# A nanobody against a HypC/HybG/HupF chaperone

The surface this nanobody covers is a patch of short strands and connecting loops, where aromatic and aliphatic side chains lie among charged ones. It belongs to a bacterial hydrogenase formation chaperone of the HypC/HybG/HupF family. Every structure and outcome here is predicted, and none draws on a binding measurement.

Target sequence: MCLGVPGKIVDIYEKSSLRMGKVDFSGVTREACLEYVPDAQIGDYTVIHVGFAISLLSEEEAMASLETLREIVDLEDELGLNDPISGQTSTNQSTS

Starting nanobody: EVQLVESGGGLVQAGGSLRLSCAASGFTGIILGMTWYRQAPGKEREWVAAILLDGFLLYADSVKGRFTISRDNSKNTVYLQMNSLKPEDTAVYYCNVREDDGYGGIDPYWGQGTQVTVSS

Predicted complex (target, then binder):
Amino acid sequence: MCLGVPGKIVDIYEKSSLRMGKVDFSGVTREACLEYVPDAQIGDYTVIHVGFAISLLSEEEAMASLETLREIVDLEDELGLNDPISGQTSTNQSTS
Amino acid sequence: EVQLVESGGGLVQAGGSLRLSCAASGFTGIILGMTWYRQAPGKEREWVAAILLDGFLLYADSVKGRFTISRDNSKNTVYLQMNSLKPEDTAVYYCNVREDDGYGGIDPYWGQGTQVTVSS
């Protein structure tokens, strides 16, 4: 099961008869088609798939998803800091 | 040269079935998604079902469990199997394609539509 990164809808407009939006992912903005989430409003959270908003998330769901992603990044940092780099730099050819 | 050809509409009794087809041709970019819309007289156009590039499927609540969208990748053709049809399904059905032309696929293409009429 893949976690989608939720983004916040910051602008909604019509383009070529399609309802479009700009979605903010912590400072990075992406355009998405909003045709499948007709109830979407500015301030709502969504997940984008192949350029389409496919679902709306509650604020609680969006915040929980972002917290989980932050925890994953923090864990990777701690593991990298605690592990020697013996397999990556000197012995490195353990793949295949 | 871009063409979308819908077919399969017609008159059918309530409870019956129809299968719509939308054949896409003349596209030079990547088709990101194909969507069936419908518009009944006096109503706003509404989306019905979609299939995205990677095979992800979406259905509107009003048709979920009754309609099935599928794709033949070899033909760039999408089908809408409509079962358990109701008079409320009476509408012109339109095929829409969103193509990635290097700018995120912002140029939609529409077919001419095919009439579906469900009688009681």
């Amino acid at each position: 099961m893949c976690l989608g990164v939720p983004g916040k809808i910051v602008d909604i407009y019509e383009k070529s008869s399609l309802r479009m939006g700009k979605v903010d992912f912590s400072g990075v903005t992406r355009e998405a088609c909003l045709e499948y989430v007709p109830d979407a409003q500015i301030g709502d959270y969504t997940v984008i798939h192949v350029g389409f908003a496919i679902s709306l998330l509650s604020e609680e769901e969006a915040m929980a998803s972002l917290e989980t992603l932050r925890e994953i990044v923090d864990l990777e940092d701690e593991l990298g800091l605690n592990d020697p780099i013996s397999g990556q730099t000197s012995t490195n050819q353990s793949t295949s | 040269e871009v063409q979308l050809v819908e077919s399969g509409g017609g008159l059918v009794q309530a409870g019956g079935s129809l299968r719509l087809s939308c054949a896409a041709s003349g596209f030079t970019g990547i088709i990101l998604g194909m969507t069936w819309y419908r518009q009944a007289p006096g109503k706003e156009r509404e989306w019905v079902a979609a299939i995205l590039l990677d095979g992800f499927l979406l259905y509107a609540d009003s048709v979920k469990g009754r309609f099935t969208i599928s794709r033949d990748n070899s033909k760039n053709t999408v089908y809408l199997q409509m079962n358990s049809l109701k008079p409320e399904d009476t509408a012109v059905y339109y095929c829409n394609v969103r193509e990635d032309d290097g700018y995120g696929g912002i140029d939609p293409y529409w077919g001419q539509g095919t009439q579906v009429t469900v009688s009681s």

Residues are numbered sequentially along each chain, without an antibody numbering scheme. At the start, the binder's Thr35, Trp47, Ala50 and Leu58 surround the target's Tyr36, while its Leu32, Leu52 and Arg98 meet the target's Phe52. Each step mutates the running best and is compared with it.

## Step 1: D101E

The binder's Asp101, in CDR3, has no steady contact with the target. What does lengthening it to glutamate do?

The prediction is about level, so Asp101 stays. Glu101 finds no lasting partner either, and the same charge away from the interface probably matters little.

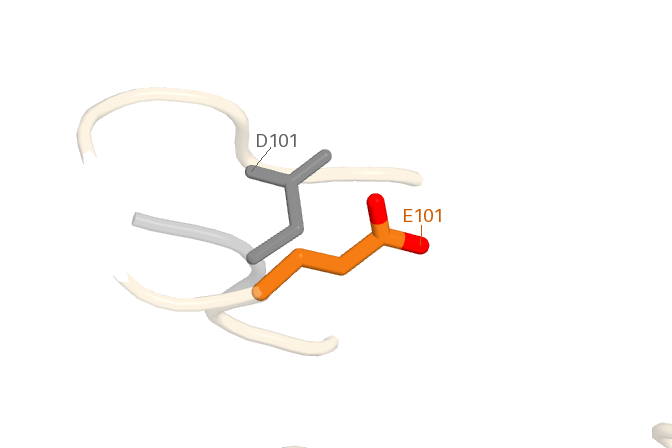
D101E, with no target residue near enough to draw; in close-ups the old side chain is gray, the new one orange and the target's residues blue. The close-ups each come from a single predicted structure, whose polar contacts are dashed; the text counts only contacts that most of the models share.

## Step 2: L52R/L58V

In CDR2, Leu52 rests on the target's Phe52, and Leu58 on its Tyr36 and Ile54. How do arginine and valine fare in their places?

The pair comes out behind and is dropped. The variant has no reliable modelled pose. A charge on a hydrophobic patch is a plausible cause, but this step cannot separate the two mutations.

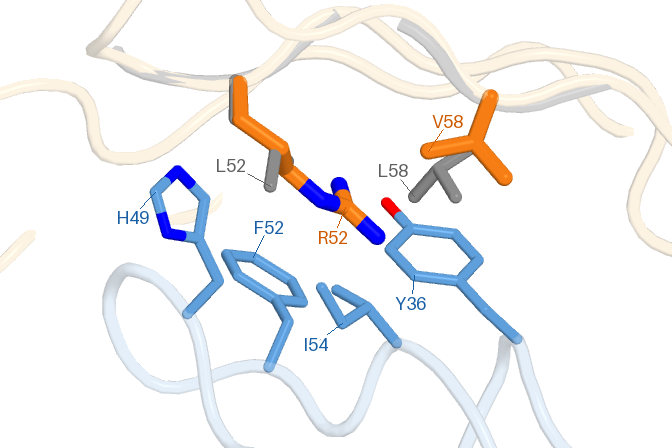
L52R/L58V, overlaid on the earlier pose, with the target's Tyr36, His49, Phe52 and Ile54.

## Step 3: L58I

What if only Leu58, lying against the target's Tyr36 and Ile54, changes to its isomer?

This is expected to help, and L58I enters the running best. Ile58 keeps Tyr36 but leaves Ile54. Elsewhere, the binder's Gly104 gains a backbone hydrogen bond with the target's Glu31, and its Tyr37 reaches the target's Leu18, though Ala50 and Phe56 each lose a contact. The benefit may come from a small reseating of the nanobody.

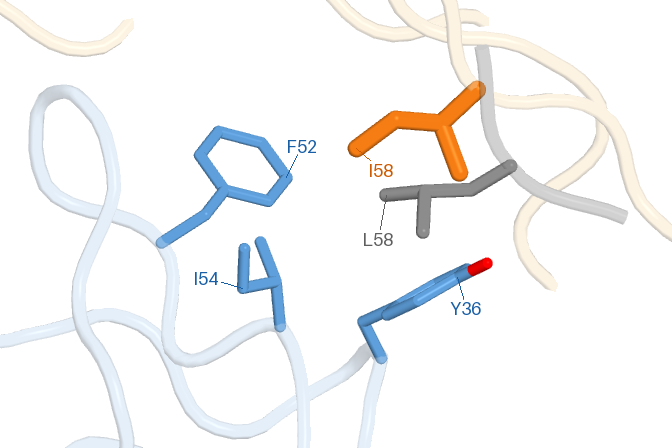
L58I beside the target's Tyr36, Phe52 and Ile54.

## Step 4: G105D

Gly105 in CDR3 only grazes the target's Glu31. What follows from placing an aspartate there?

The variant falls behind in the prediction and is set aside. Asp105 holds no steady contact. The binder's Gly104 loses its bond to Glu31, and its Ile106 loses both a backbone bond to the target's Lys15 and packing on Met20. Charge repulsion or a changed loop shape could be responsible.

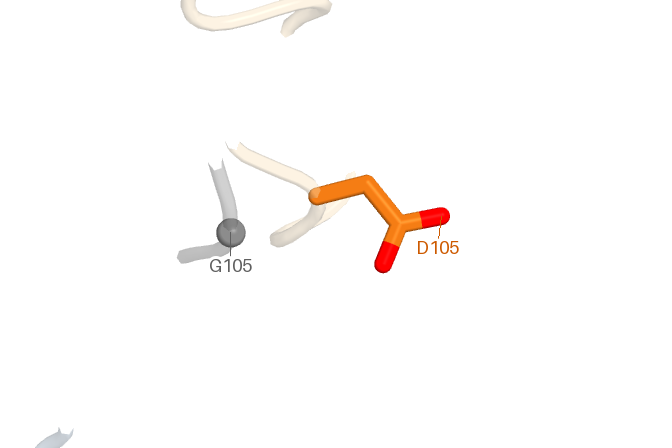
G105D, with the old binder overlaid on the new pose and no target residue in range.

## Step 5: G105A

How does a small, neutral alanine do in place of the same glycine at the edge of the target's Glu31?

It is expected to hurt, and Gly105 remains. Ala105 has no stable contact, the Gly104 bond again disappears, and the binder's Ile106 leaves the target's Ala32. Charge cannot explain both results, so the loop probably needs glycine's backbone freedom.

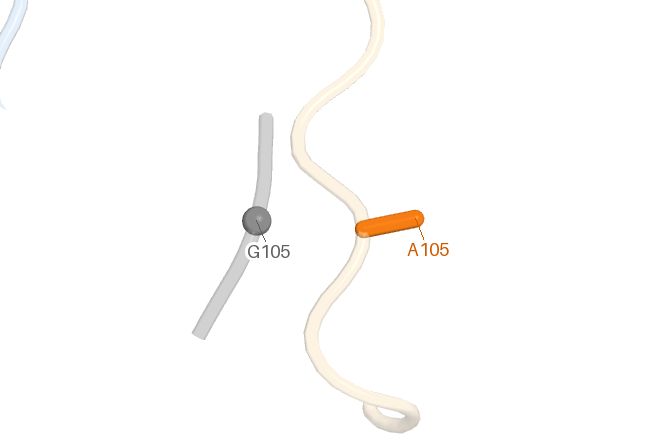
G105A, with the old binder overlaid on the new pose and no target residue close by.

## Step 6: G104T

The binder's Gly104 forms a backbone-to-backbone hydrogen bond with the target's Glu31. What happens with threonine here?

The prediction puts it behind, so glycine is kept. No dependable pose emerges. A side chain branched so near the backbone may resist the shape that the bond requires.

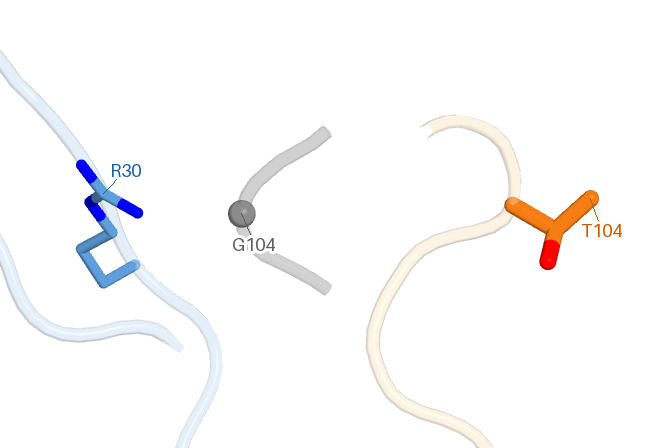
G104T, overlaid on the earlier pose, near the target's Arg30.

## Step 7: T35N

Thr35 in CDR1 began hydrogen-bonded to the target's Tyr36, and in the running best it brushes Phe52. Is asparagine an equivalent?

It comes out far behind and is discarded. The placement of the variant is too uncertain to read contacts from. Threonine's compact shape may fit near these two rings in a way that a longer amide cannot.

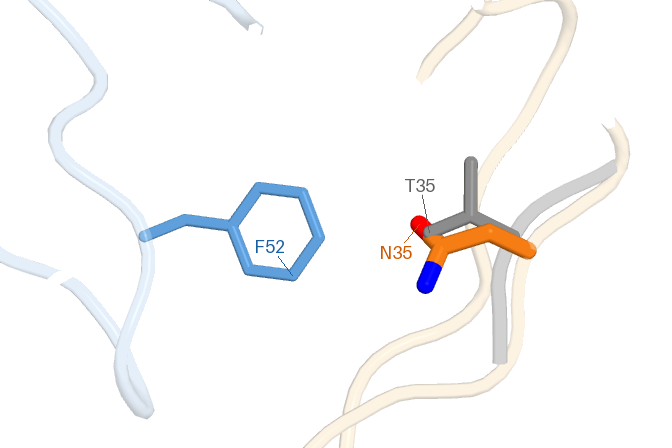
T35N, overlaid on the earlier pose, with the target's Phe52.

## Step 8: R98I

Arg98 in CDR3 lies against the target's Cys33 and Phe52. What does trading it for isoleucine do?

R98I comes out ahead and is carried forward. Ile98 keeps Phe52, while the binder's Ile106 takes up Cys33, and its Ala50 and Phe56 regain the target's Tyr36 and Ile54. The binder's Tyr37 loses a hydrogen bond to the target's Glu35. This nonpolar spot probably prefers a hydrocarbon to a partly buried charge.

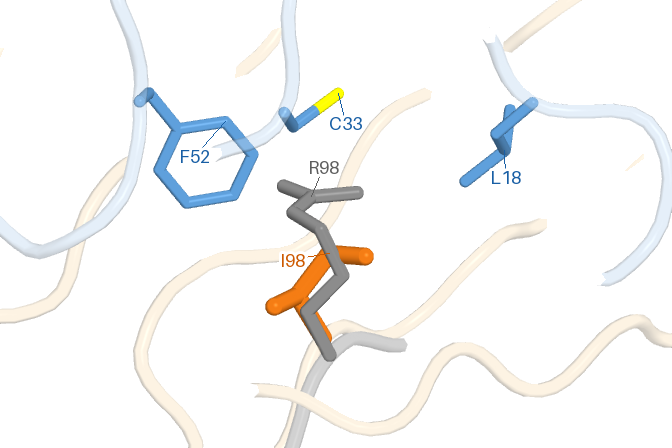
R98I with the target's Leu18, Cys33 and Phe52.

## Step 9: L32F/I106L

Leu32 in CDR1 now touches the target's Val50. Ile106 in CDR3 bonds through the backbone to the target's Lys15 and Glu31, and sits against Met20, Glu31, Ala32 and Cys33. How do phenylalanine and leucine compare?

Together they are expected to help, and both join the running best. Phe32 stays on Val50. Leu106 keeps both bonds and exchanges Cys33 for the target's Gly51, while the binder's Asp107 loses a salt bridge to Lys15. Better hydrophobic fit is a likely reason, though neither mutation can be credited alone.

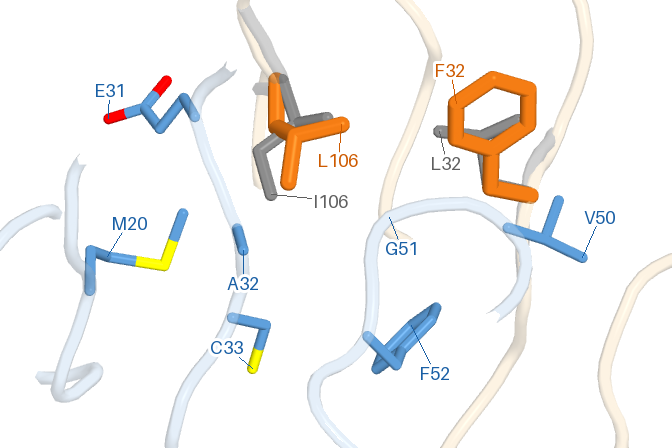
L32F/I106L with the target's Met20, Glu31, Ala32, Cys33, Val50, Gly51 and Phe52.

## Step 10: I58V

The binder's Ile58 leans on the target's Tyr36. Does removing one carbon matter?

Little change is predicted, and Ile58 stays. Val58 makes the same contact, so either side chain seems sufficient. In hindsight this points to Arg52 as the trouble in step 2, although the background differs.

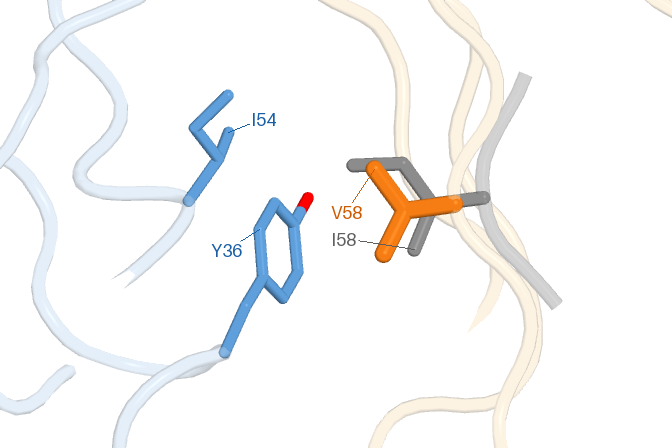
I58V near the target's Tyr36 and Ile54.

## Step 11: F32H/L53F

Phe32 in CDR1 and Leu53 in CDR2 both cover the target's Val50. What do histidine and phenylalanine make of that site?

The pair comes out behind and is not kept. His32 still touches Val50 and adds a hydrogen bond to its backbone, but Phe53 hardly reaches it. Weaker nonpolar cover may outweigh the new bond, with either mutation possibly responsible.

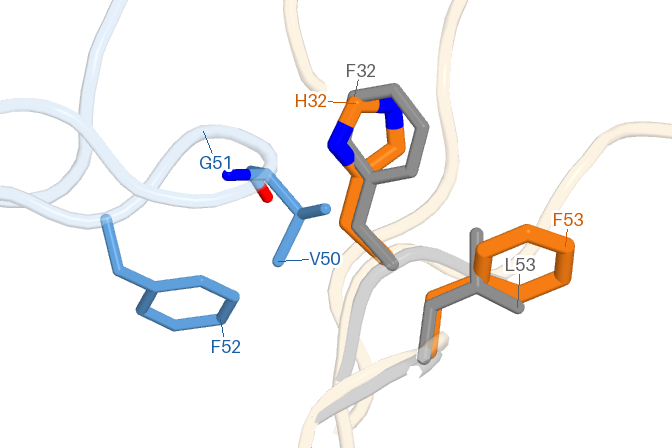
F32H/L53F with the target's Val50, Gly51 and Phe52.

## Step 12: G104P

The binder's Gly104 still pairs with the backbone of the target's Glu31. What is the effect of a rigid proline?

Proline is expected to hurt, so the running best stands. Pro104 makes no steady contact, and the binder's Leu106 slips off the target's Glu31 and Ala32. As with threonine, restricting the backbone seems to work against this loop.

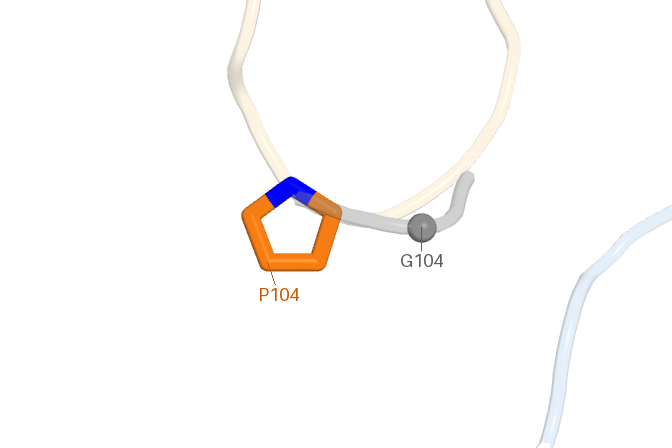
G104P, with the old binder overlaid on the new pose and no target residue near enough to show.

## Step 13: L106Y

The binder's Leu106 nestles among the target's Met20, Glu31, Ala32 and Gly51, with backbone bonds to Lys15 and Glu31. How does tyrosine do there?

It lands far behind in the prediction, and leucine stays. Tyr106 retains the Lys15 bond and touches Met20 and Glu31, but loses Ala32 and Gly51. The backbone bonds from binder positions 104 and 106 to Glu31 both vanish. The ring is probably too large and lifts the loop away.

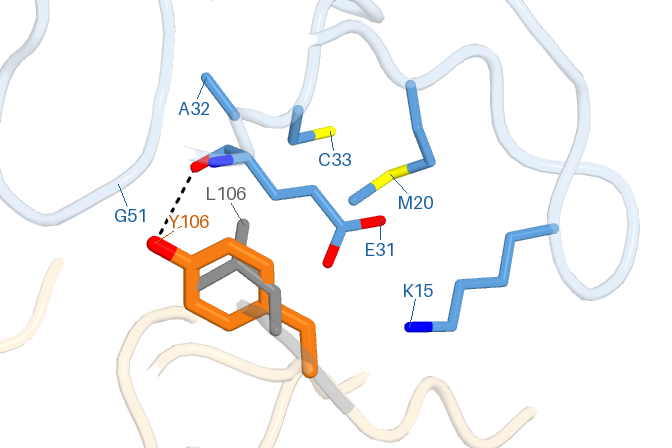
L106Y with the target's Lys15, Met20, Glu31, Ala32, Cys33 and Gly51.

## Step 14: D54S

Asp54 in CDR2 now makes only glancing contact with the target's His49. What does serine change?

Serine is expected to hurt greatly and is rejected. Ser54 actually hydrogen-bonds to His49, although the binder's Leu106 loses its packing on the target's Glu31. The contacts do not explain so large a drop. Aspartate may support the CDR2 turn or offer a useful charge.

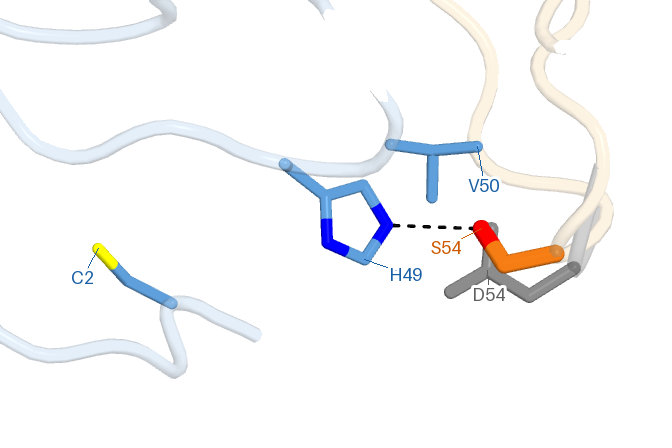
D54S near the target's Cys2, His49 and Val50.

## Step 15: A50Y

Ala50 in CDR2 sits against the target's Tyr36. What happens when it grows into a tyrosine?

The variant comes out behind, leaving Ala50 in place. Tyr50 contacts the target's Phe52 instead, and the binder's Thr35 loses its hydrogen bond and packing with Tyr36. Alanine probably leaves room that the target's ring needs.

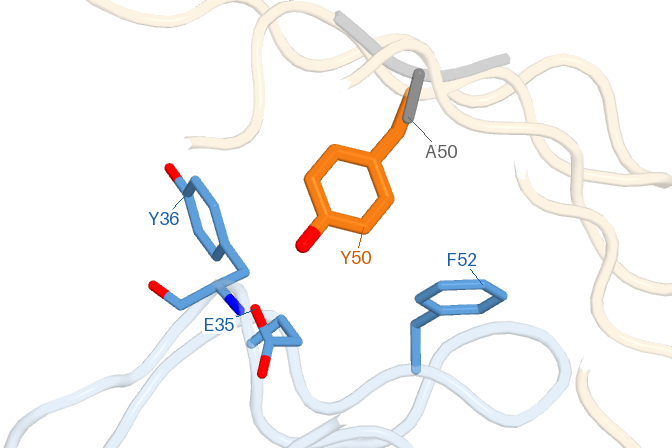
A50Y with the target's Glu35, Tyr36 and Phe52.

## Step 16: N96W

Asn96, at the base of CDR3, just skims the target's Leu18. How does tryptophan compare?

The prediction puts it far behind, and Asn96 is retained. Trp96 reaches the target's Leu18, Cys33 and Phe52, so the contacts alone do not account for the result. Its bulk may strain the loop base or crowd the interface.

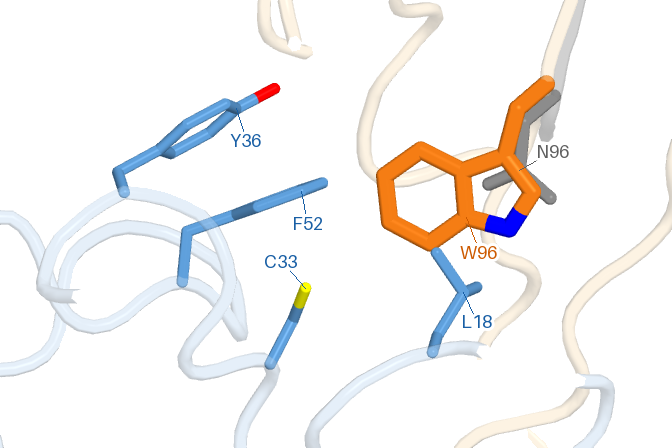
N96W with the target's Leu18, Cys33, Tyr36 and Phe52.

## Step 17: D54P

The binder's Asp54 lies at the fringe of the target's His49. What does proline do in this turn?

A large setback is predicted, so aspartate stays. Pro54 has no lasting contact, and the binder's Leu52 loses His49. Two very different replacements fare similarly, which suggests that aspartate's own charge or role in the turn matters.

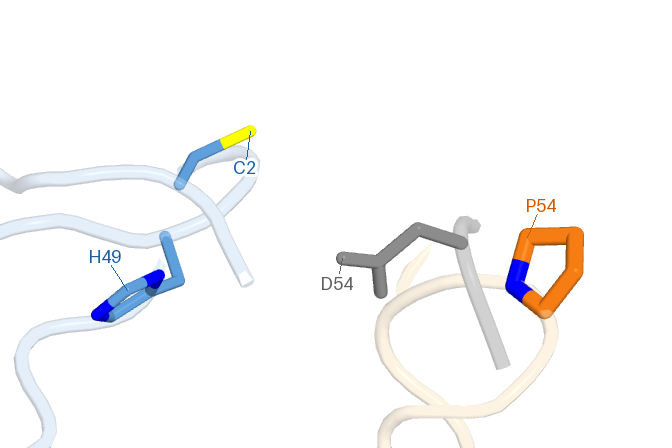
D54P near the target's Cys2 and His49.

## Step 18: I98D

The binder's Ile98 rests on the target's Phe52. What if it becomes aspartate?

The variant comes out far behind and is dropped. Asp98 still touches Phe52, but probably pays heavily for shedding water beside a nonpolar ring. Isoleucine has now come out ahead of both a positive and a negative residue here.

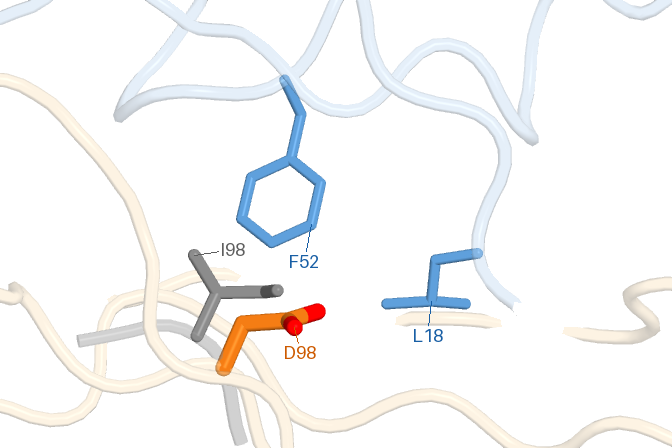
I98D with the target's Leu18 and Phe52.

## Step 19: F32L/G33P

In CDR1, Phe32 covers the target's Val50 and Gly33 lightly meets its Phe52. What follows from restoring leucine and adding proline?

The pair is expected to hurt badly, and neither is kept. Leu32 holds Val50 and Pro33 presses on Phe52, but the binder's Thr35 loses the target's Tyr36, and its Trp47 loses a bond to the backbone of the target's Glu35. Proline may distort CDR1, although its effect is not isolated.

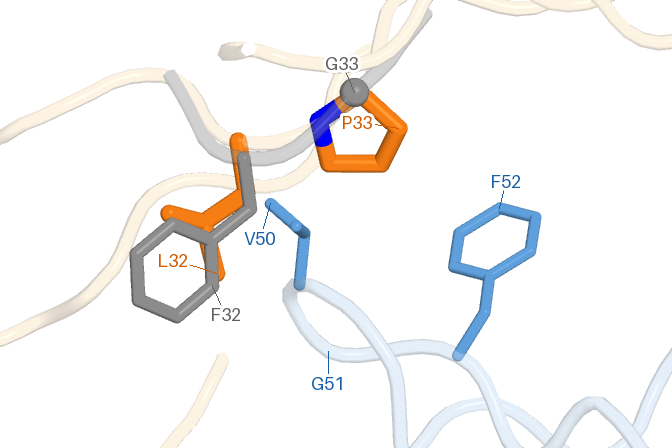
F32L/G33P with the target's Val50, Gly51 and Phe52.

## What the predictions favor

The best design overall is the one from step 9, carrying L32F/L58I/R98I/I106L. It comes out far ahead of the start, with a confidently modelled interface.

Final nanobody: EVQLVESGGGLVQAGGSLRLSCAASGFTGIIFGMTWYRQAPGKEREWVAAILLDGFLIYADSVKGRFTISRDNSKNTVYLQMNSLKPEDTAVYYCNVIEDDGYGGLDPYWGQGTQVTVSS

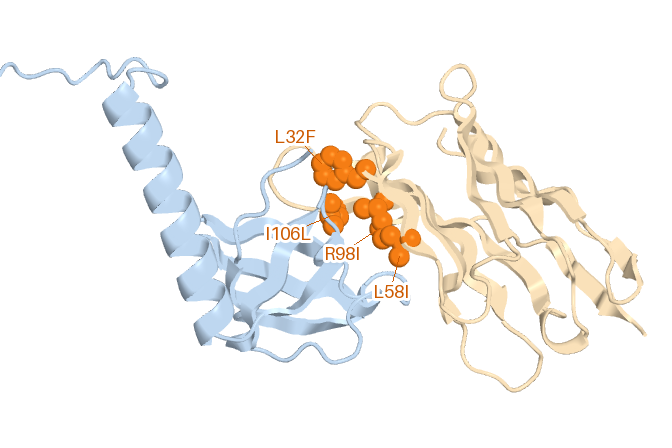
The final complex, with the target pale blue, the binder pale orange and the side chains that differ from the start as orange spheres.

The predictions favor nonpolar cover for the target's Phe52 and Val50, supplied by the binder's Ile98, Leu52, Phe32 and Leu53. Around the target's Tyr36, they favor a compact set of binder residues: threonine at 35, alanine at 50 and isoleucine or valine at 58, beside Trp47.

Along the target's Glu31, they favor backbone hydrogen bonds from a CDR3 with glycines at 104 and 105 and a medium aliphatic side chain at 106. In the final model, the binder's Tyr37, Pro108 and Trp110 also cover the target's Leu18. The binder's Asp54 is worth keeping despite its slight contact.

The changes to avoid in the binder are charge at 98 and probably 52, large rings at 50, 96 and 106, and the replacements tried for the two CDR3 glycines. An extra contact or hydrogen bond does not by itself mean better predicted binding.